# Fitting a helical minibinder to Parkin coregulated protein

How can a small protein cover an oily surface while also accommodating the polar groups set into it? The site on the target, Parkin coregulated protein from jawed vertebrates, posed this problem: phenylalanines, tyrosines and leucines lay alongside a glutamine and an aspartate. The starting binder was an 85-residue design with three helices.

Target sequence: AWSPLVEIEKLDYHHYLPLFFDGLCEMTFPYEFFARQGIHDMLEHGGNKILPVIPQLIIPIKNALNLRNRQVICITLKVLQHLVVSADMVGEALVPYYRQILPILNIFKNMNGELSY

Starting binder sequence: DEIEKKVVKLANEYRRIKNSGDSDDVKEKRLKNLIKKLHKLRKEVKKALKRASDRGASEMYKIETIILLRVSEVLIKEAEEIIAQ

Here is the predicted structure of the unmutated complex.
Amino acid sequence: AWSPLVEIEKLDYHHYLPLFFDGLCEMTFPYEFFARQGIHDMLEHGGNKILPVIPQLIIPIKNALNLRNRQVICITLKVLQHLVVSADMVGEALVPYYRQILPILNIFKNMNGELSY
Amino acid sequence: DEIEKKVVKLANEYRRIKNSGDSDDVKEKRLKNLIKKLHKLRKEVKKALKRASDRGASEMYKIETIILLRVSEVLIKEAEEIIAQ
């Protein structure tokens, strides 16, 4: 049977993956739920297309973390965890950008940053 | 968009049922009814996506519609998990 997930595999990830990551800033249900589902589906089905796009995801990730919103930070961290395991070598690809992300994570850690709602 | 509005309506209905003070029996009844609505909507979204694909609709419209389809499927799963507990 026809599957919508095949359509995701055909997407231009250089254009759409960063666009979906901009949705990390969405805070209003159910639109934040829609955004998170879109990111999840792209990461699950992106395969080899994900790694080359990593440099383009840094600004959306920083923008989300800079909102200093506990829920958005927690979701962004979950998305980063998913991103690292979504394709080979993604963790290594993120190393050059760690300085841009780490200070915000330290602020969240000091705010006792366990996932909560 | 008519499809998006319907998905938002049922997502909000789910949240209201989940967060209500209703007894487990009442929640189960309401969730079973919601699941029936979600299955009907899922079929409608799937048809809309097929038509969009056949007509060469914009990639953005197709992506948004895929997300709505996946949301309908996730809502069904979550509702079923609550009923099963």

All structures and binding outcomes here were computed from models of the complex, not measured.

At the start, binder helix 1 lay against target F29, P30, Y31 and F34, and helix 2 touched the target's N-terminal end. Helix 3 supplied most of the interface, running past target Y16, F20, F34, Q37, D41 and F33.

A script chose the swaps, and each mutant was made from and compared with the working design, the best one so far. Residues below belong to the binder unless marked as the target's.

## 1. R70→P

Put simply, R70→P was predicted to make the binder stick less tightly. R70, in helix 3, had rested against target Q37 and formed a salt bridge with target D41. The mutant could not be placed reliably on the target. Proline has no charge and lacks the backbone NH that a helix uses for hydrogen bonding, so it may have cost both the bridge and the local shape. The swap was dropped.

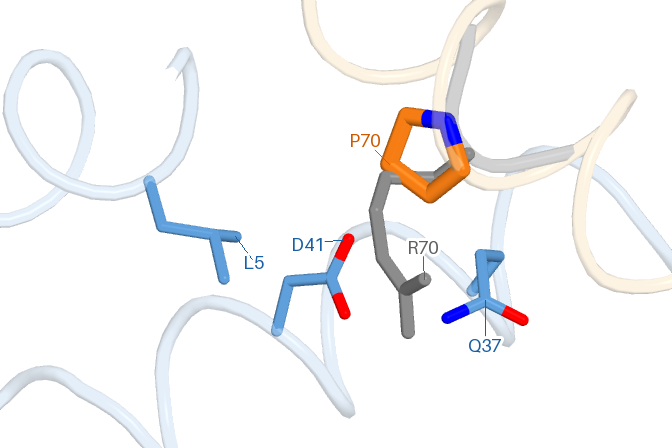
R70→P laid onto the earlier pose, with the old side chain gray, the new one orange, and target L5, Q37 and D41 blue. Only one of the repeated predictions is pictured each time, with dashes for its possible hydrogen bonds; a bond that most other predictions lack is treated as absent in the text.

## 2. V71→S

In the modelled complex, V71→S was an affinity-enhancing change, and this mutant became the working design. The helix 3 valine had touched target F33, F34 and Q37. Serine kept both phenylalanines and let go of the glutamine. No new contact explained the gain, though a smaller side chain may have let the helix settle more comfortably against the rings.

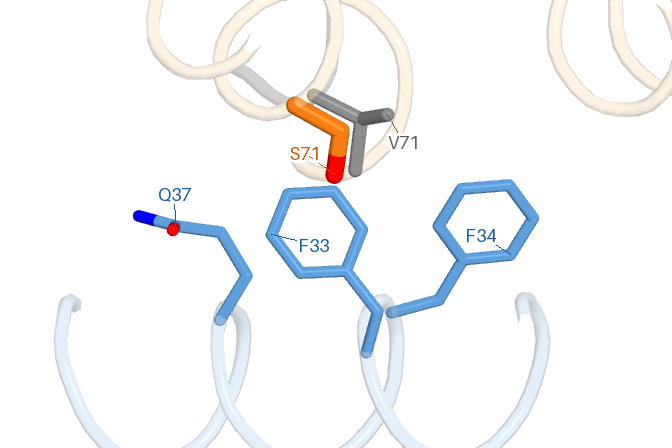
V71→S beside target F33, F34 and Q37.

## 3. I67→F

The predicted effect of I67→F on binding was strongly negative. I67 had sat at the centre of the helix 3 face, against target F20, F34 and G38, and the mutant had no dependable binding pose. Glycine leaves a shallow hollow on a helix surface, and the one at target G38 probably had room for isoleucine but not for a rigid ring. Isoleucine stayed.

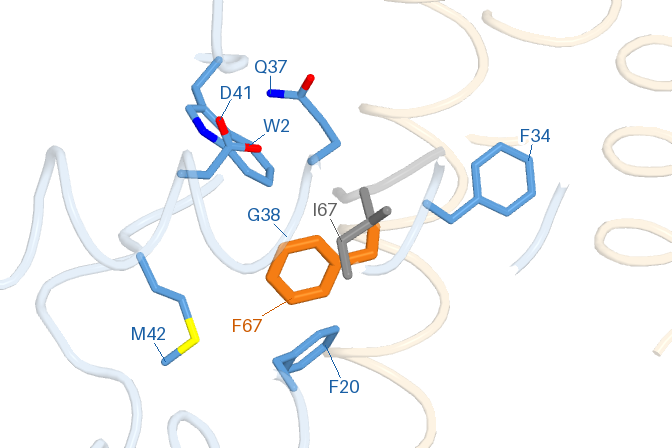
I67→F among target F20, F34, Q37, G38 and D41.

## 4. A11→R, R15→Y and L75→V

Together, A11→R, R15→Y and L75→V were predicted to loosen binding greatly, and none was kept. In helix 1, A11 had nestled against target F29 and P30, and R15 against target F29. L75, in helix 3, had covered target F33. Modelling gave no trustworthy arrangement for the mutant. Arginine may have been too long for the alanine's space, but the three swaps could not be judged separately.

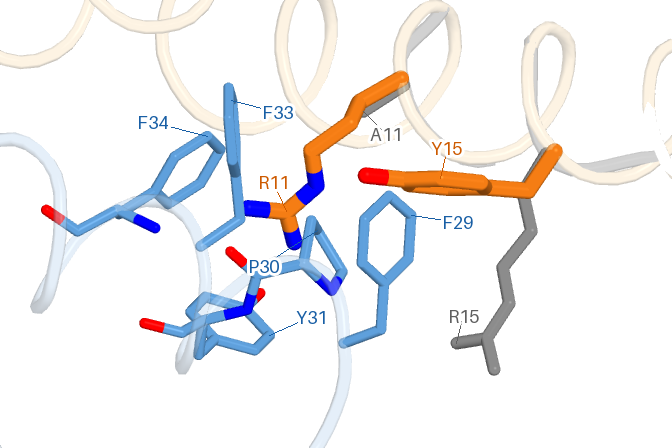
A11→R and R15→Y laid onto the earlier pose, near target F29, P30 and F33.

## 5. I67→W

For the bound complex, I67→W was computed to be a sharply affinity-reducing change, and it was discarded. Where isoleucine had fitted against target F20, F34 and G38, tryptophan left the binder's position uncertain. As with phenylalanine, the likely lesson was that a more extensive hydrophobic side chain helps only if its shape fits.

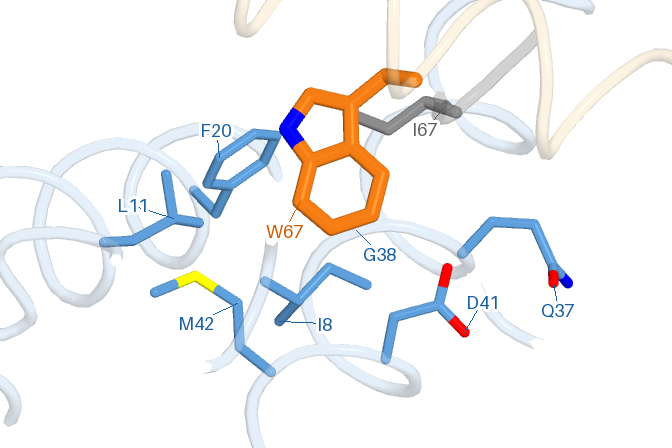
I67→W with target F20, Q37, G38, D41 and M42.

## 6. R15→V, K50→L and L68→R

The modelled effect of R15→V, K50→L and L68→R on binding was severely negative. R15 had leaned on target F29 and L68 on target F34, while K50, in helix 2, had no lasting contact. No convincing complex emerged. Burying a charge at position 68 was a plausible cause, although the other swaps may have contributed. The working design was unchanged.

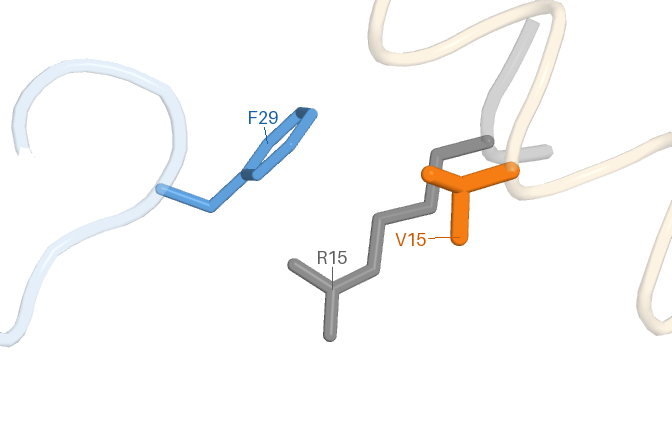
R15→V next to target F29.

## 7. I63→V and I66→L

In short, I63→V with I66→L was expected to make the binder hold more tightly, and both helix 3 swaps were carried forward. At position 63, the shorter valine kept target L11 and F20 but lost target Y16. At position 66, leucine met target W2, whereas isoleucine had met target P4, E7 and I8. Elsewhere, M60 picked up contact with target L19, and R70 with target W2. Both swaps preserved hydrophobic character, suggesting a better match of shape, though neither was tested alone.

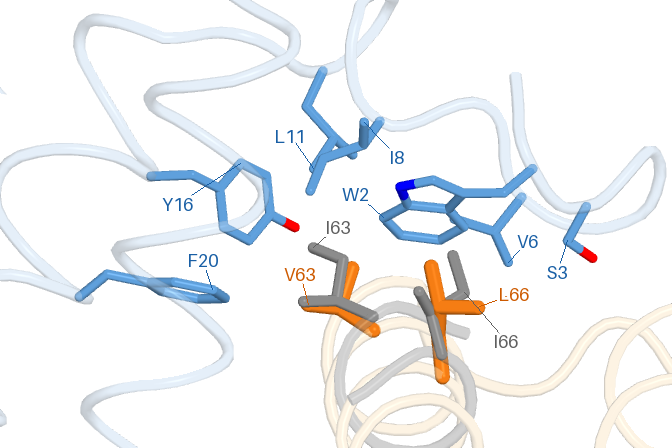
I63→V and I66→L with target W2, I8, L11, Y16 and F20.

## 8. V8→I, R70→M and V74→D

In the predicted complex, V8→I, R70→M and V74→D amounted to a strongly affinity-reducing change and were rejected. V8 had contacted target P30, Y31 and F34, and V74 target F33. R70 had touched target W2 and Q37 while pairing with target D41. The mutant's placement was unresolved. Methionine cannot form that salt bridge, and aspartate would put a charge beside an aromatic face, so several penalties may have added up.

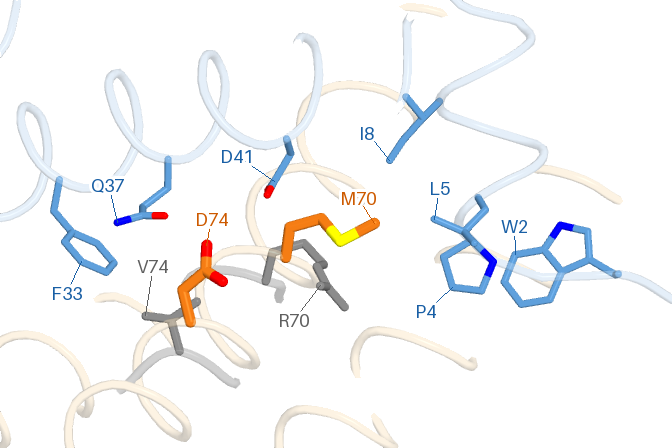
R70→M and V74→D near target W2, F33, Q37 and D41.

## 9. V45→T, K46→R and V74→T

The computed effect of V45→T, K46→R and V74→T on binding was strongly positive, and all three entered the working design. Positions 45 and 46, in helix 2, had no persistent target contact before or after. T74 kept valine's contact with target F33 and added a hydrogen bond to target Q37. I67 also reached target Q37, while R70 left target W2.

Threonine resembles valine with a hydroxyl in place of one methyl, so it suits a boundary between a ring and an amide. That made position 74 the most visible explanation, though this mutant did not isolate it.

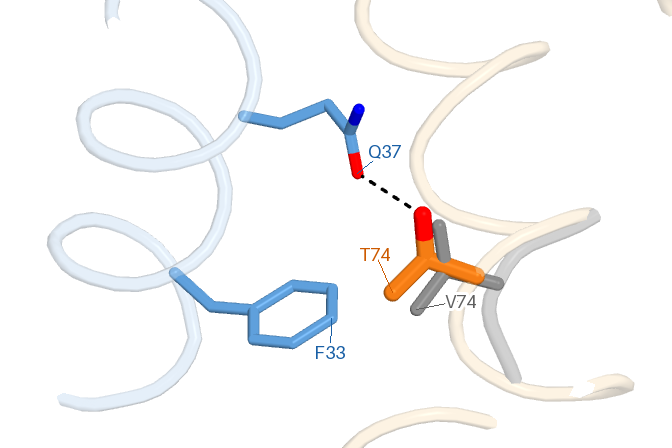
V74→T beside target F33 and Q37.

## 10. E59→Y and K62→E

Put simply, E59→Y with K62→E was predicted to make the binder stick far less tightly. E59, early in helix 3, had lain against target Y16 and hydrogen-bonded to it. Tyrosine touched target L11 and Y16 without that bond. Position 62 only grazed target V6 with either side chain. The lost bond, the added bulk or the charge reversal may have mattered, but the contacts did not explain so large a drop. Neither swap was kept.

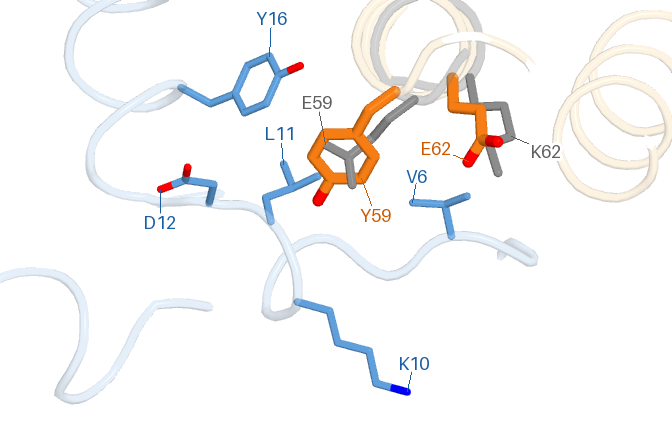
E59→Y and K62→E with target V6, K10, L11, D12 and Y16.

## 11. I67→M, S71→G and E78→M

For the binder modelled on its target, I67→M, S71→G and E78→M made an affinity-reducing set, which was dropped. M67 kept target F20 but gave up isoleucine's contacts with target F34, Q37 and G38. G71 scarcely reached target F33 and F34, where serine had rested, while M78 made fuller contact with target F33 than glutamate had.

Elsewhere, L66 gained target E7, and L69 and R70 gained target P4. However, V8, V63 and R70 lost target F34, L11 and Q37, respectively. New contacts at the edges apparently could not offset a looser centre.

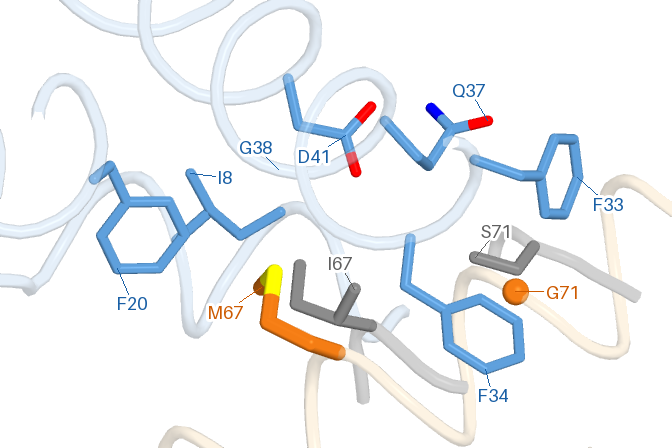
I67→M and S71→G among target F20, F33, F34, Q37 and G38.

## 12. L49→F

The predicted effect of L49→F on binding was positive, and the mutant became the working design. Going into this swap, the helix 2 leucine touched target L5. Phenylalanine instead lay against target W2 and E7. L66 gained target E7, L69 and R70 gained target P4, and V63 lost target L11. This edge of the site seemed to have room for a ring, which could offer the target's tryptophan a broad surface.

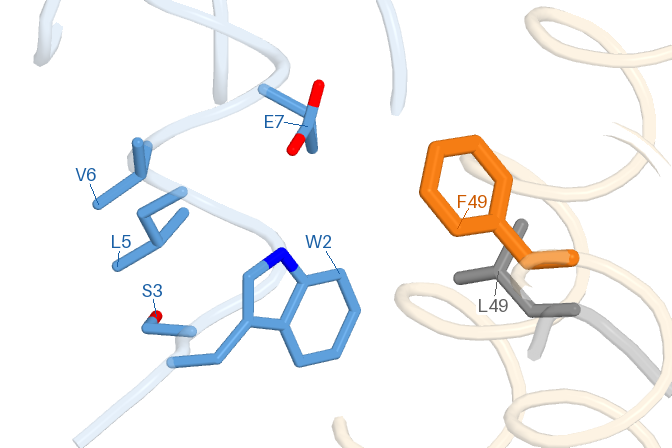
L49→F near target W2, L5 and E7.

## 13. E4→F and L69→P

E4→F with L69→P was expected to make the binder hold much less tightly, so both were set aside. E4, in helix 1, had hydrogen-bonded to target Y31, and L69 had touched target W2 and P4. The prediction settled on no clear binding mode. Phenylalanine cannot make glutamate's hydrogen bond, and proline probably distorted helix 3. Either could have been responsible.

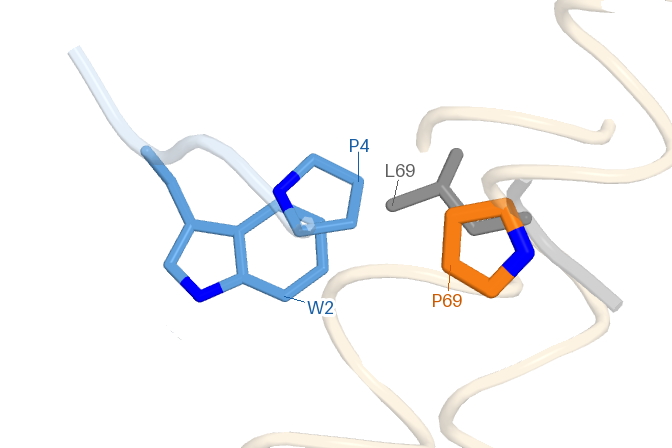
L69→P beside target W2 and P4.

## 14. E59→Q

In the computed complex, E59→Q was roughly an affinity-neutral change, and the working design kept glutamate. Glutamine still lay against target Y16 but no longer hydrogen-bonded to it. Neither the bond nor the charge therefore seemed essential, which made the missing bond an unlikely sole explanation for mutant 10.

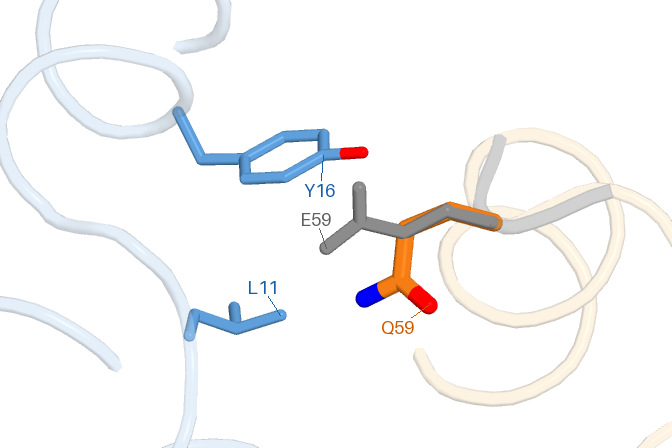
E59→Q with target L11 and Y16.

## 15. R15→V, R70→F and S71→Y

The modelled effect of R15→V, R70→F and S71→Y on binding was heavily negative, and none was retained. R15 had contacted target F29, and S71 target F33 and F34. R70 had stretched along target P4, L5 and Q37 to its salt bridge with target D41. The mutant lacked a credible pose. Neighbouring rings may have crowded the helix 3 face just as it lost its charge pair, although no swap could be singled out.

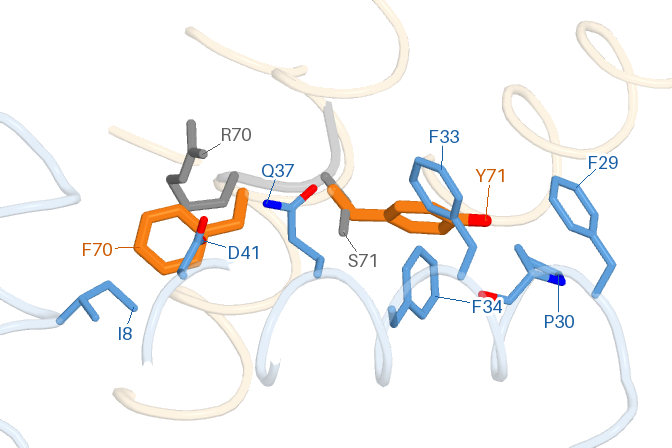
R70→F and S71→Y laid onto the earlier pose, near target F33, F34, Q37 and D41.

## 16. L75→D

Put simply, L75→D was predicted to make the binder stick far less tightly. Leucine had covered target F33, and with aspartate the binder could not be positioned with any certainty. A carboxylate is costly to remove from water, and a phenyl ring offers it little in return. This lone swap suggested that position 75 needed a nonpolar side chain, and leucine stayed.

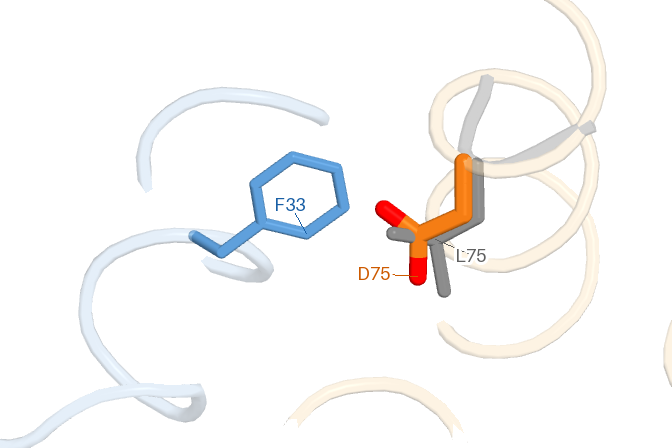
L75→D laid onto the earlier pose, beside target F33.

## 17. R15→F and V63→F

For the predicted complex, R15→F with V63→F was a strongly affinity-reducing change and was not adopted. F15 kept arginine's contact with target F29 and added target F33. V63 by then touched target Y16 and F20, and F63 added target L11 and M42 to these. The wider contacts did not explain the loss. The rings may have strained the fit, a reminder that touching more of a target need not improve a design.

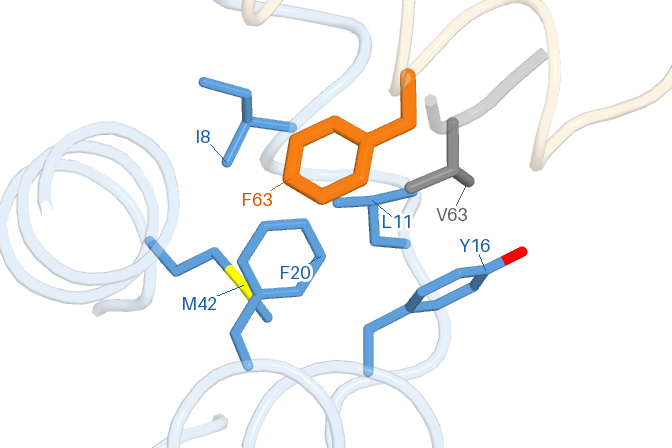
V63→F among target I8, L11, Y16, F20 and M42.

## 18. N12→K, R46→K and E73→K

The computed effect of N12→K, R46→K and E73→K on binding was negative, leaving the working design as it was. K12 rested on target F29, which asparagine had only brushed. Position 46, by then touching target W2, kept that contact, while position 73 lost its faint contact with target P4. T74 gained packing against target Q37, but E4 lost its hydrogen bond to target Y31, I67 lost target Q37, and R70 lost target P4. These scattered changes suggested a shift of the whole binder, with no single swap clearly responsible.

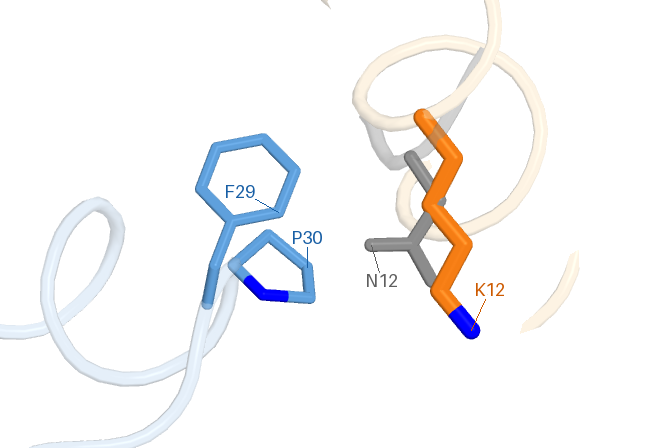
N12→K next to target F29 and P30.

## 19. N12→M, S71→H and E73→F

Together, N12→M, S71→H and E73→F were predicted to weaken the binder's hold greatly, and they were discarded. N12 had only skimmed target F29 and P30, and E73 target P4, whereas S71 had sat directly against target F33 and F34. No reliable bound structure resulted. Crowding by histidine would agree with the tyrosine at this position in mutant 15, but both came with other swaps.

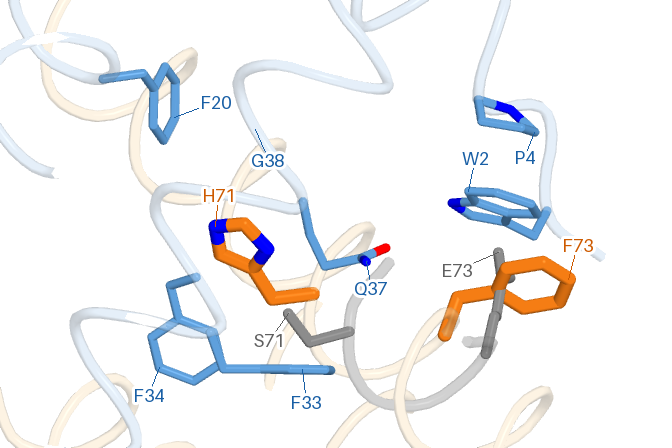
S71→H and E73→F with target W2, P4, F33, F34 and Q37.

## The final design and what the target asked for

The best design overall was mutant 12, which was predicted to bind far better than the start. It carried V45→T, K46→R, L49→F, I63→V, I66→L, V71→S and V74→T.

Final binder sequence: DEIEKKVVKLANEYRRIKNSGDSDDVKEKRLKNLIKKLHKLRKETRKAFKRASDRGASEMYKVETLILLRSSETLIKEAEEIIAQ

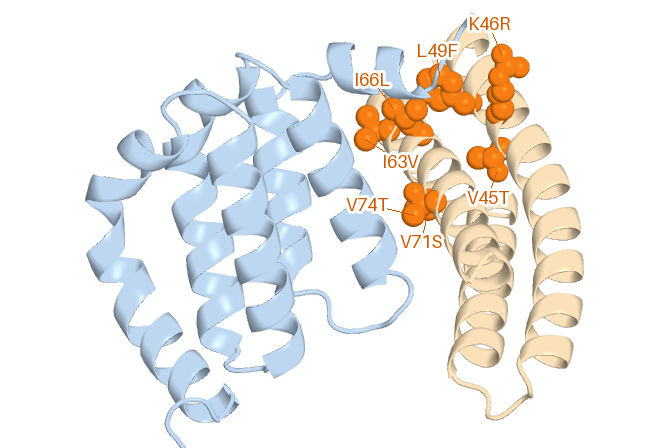
The final complex, with the target pale blue, the binder pale orange and the side chains that differ from the start as orange spheres.

The predictions favored an interface carried by helix 3, with moderately sized aliphatic side chains facing the target's rings: V63 on target Y16 and F20, I67 on target F20 and F34, L68 on target F34, and L75 on target F33. At position 71, the smaller serine was preferred to valine. Polar groups had matching partners, with R70 pairing with target D41 and T74 hydrogen-bonding to target Q37. Position 59 accepted either glutamate or glutamine against target Y16.

Around that centre, the favored design used V7, V8, A11 and R15 of helix 1 to cover the stretch from target F29 to target F34, with E4 bonding to target Y31. R46, F49, L66 and L69 met the target's N-terminal end, and position 49 was the only place where a new aromatic ring accompanied a predicted gain.

The predictions most clearly disfavored rings at position 67, proline at 70 and aspartate at 75, each tested alone. Combined swaps also cautioned, less directly, against bulk at 11, 63 and 71, charge at 68 and 74, proline at 69, and giving up the arginine at 70. Overall, they favored an unbroken helix with compact side chains at the centre, partners for the target's polar groups, and extra bulk at the edge near target W2.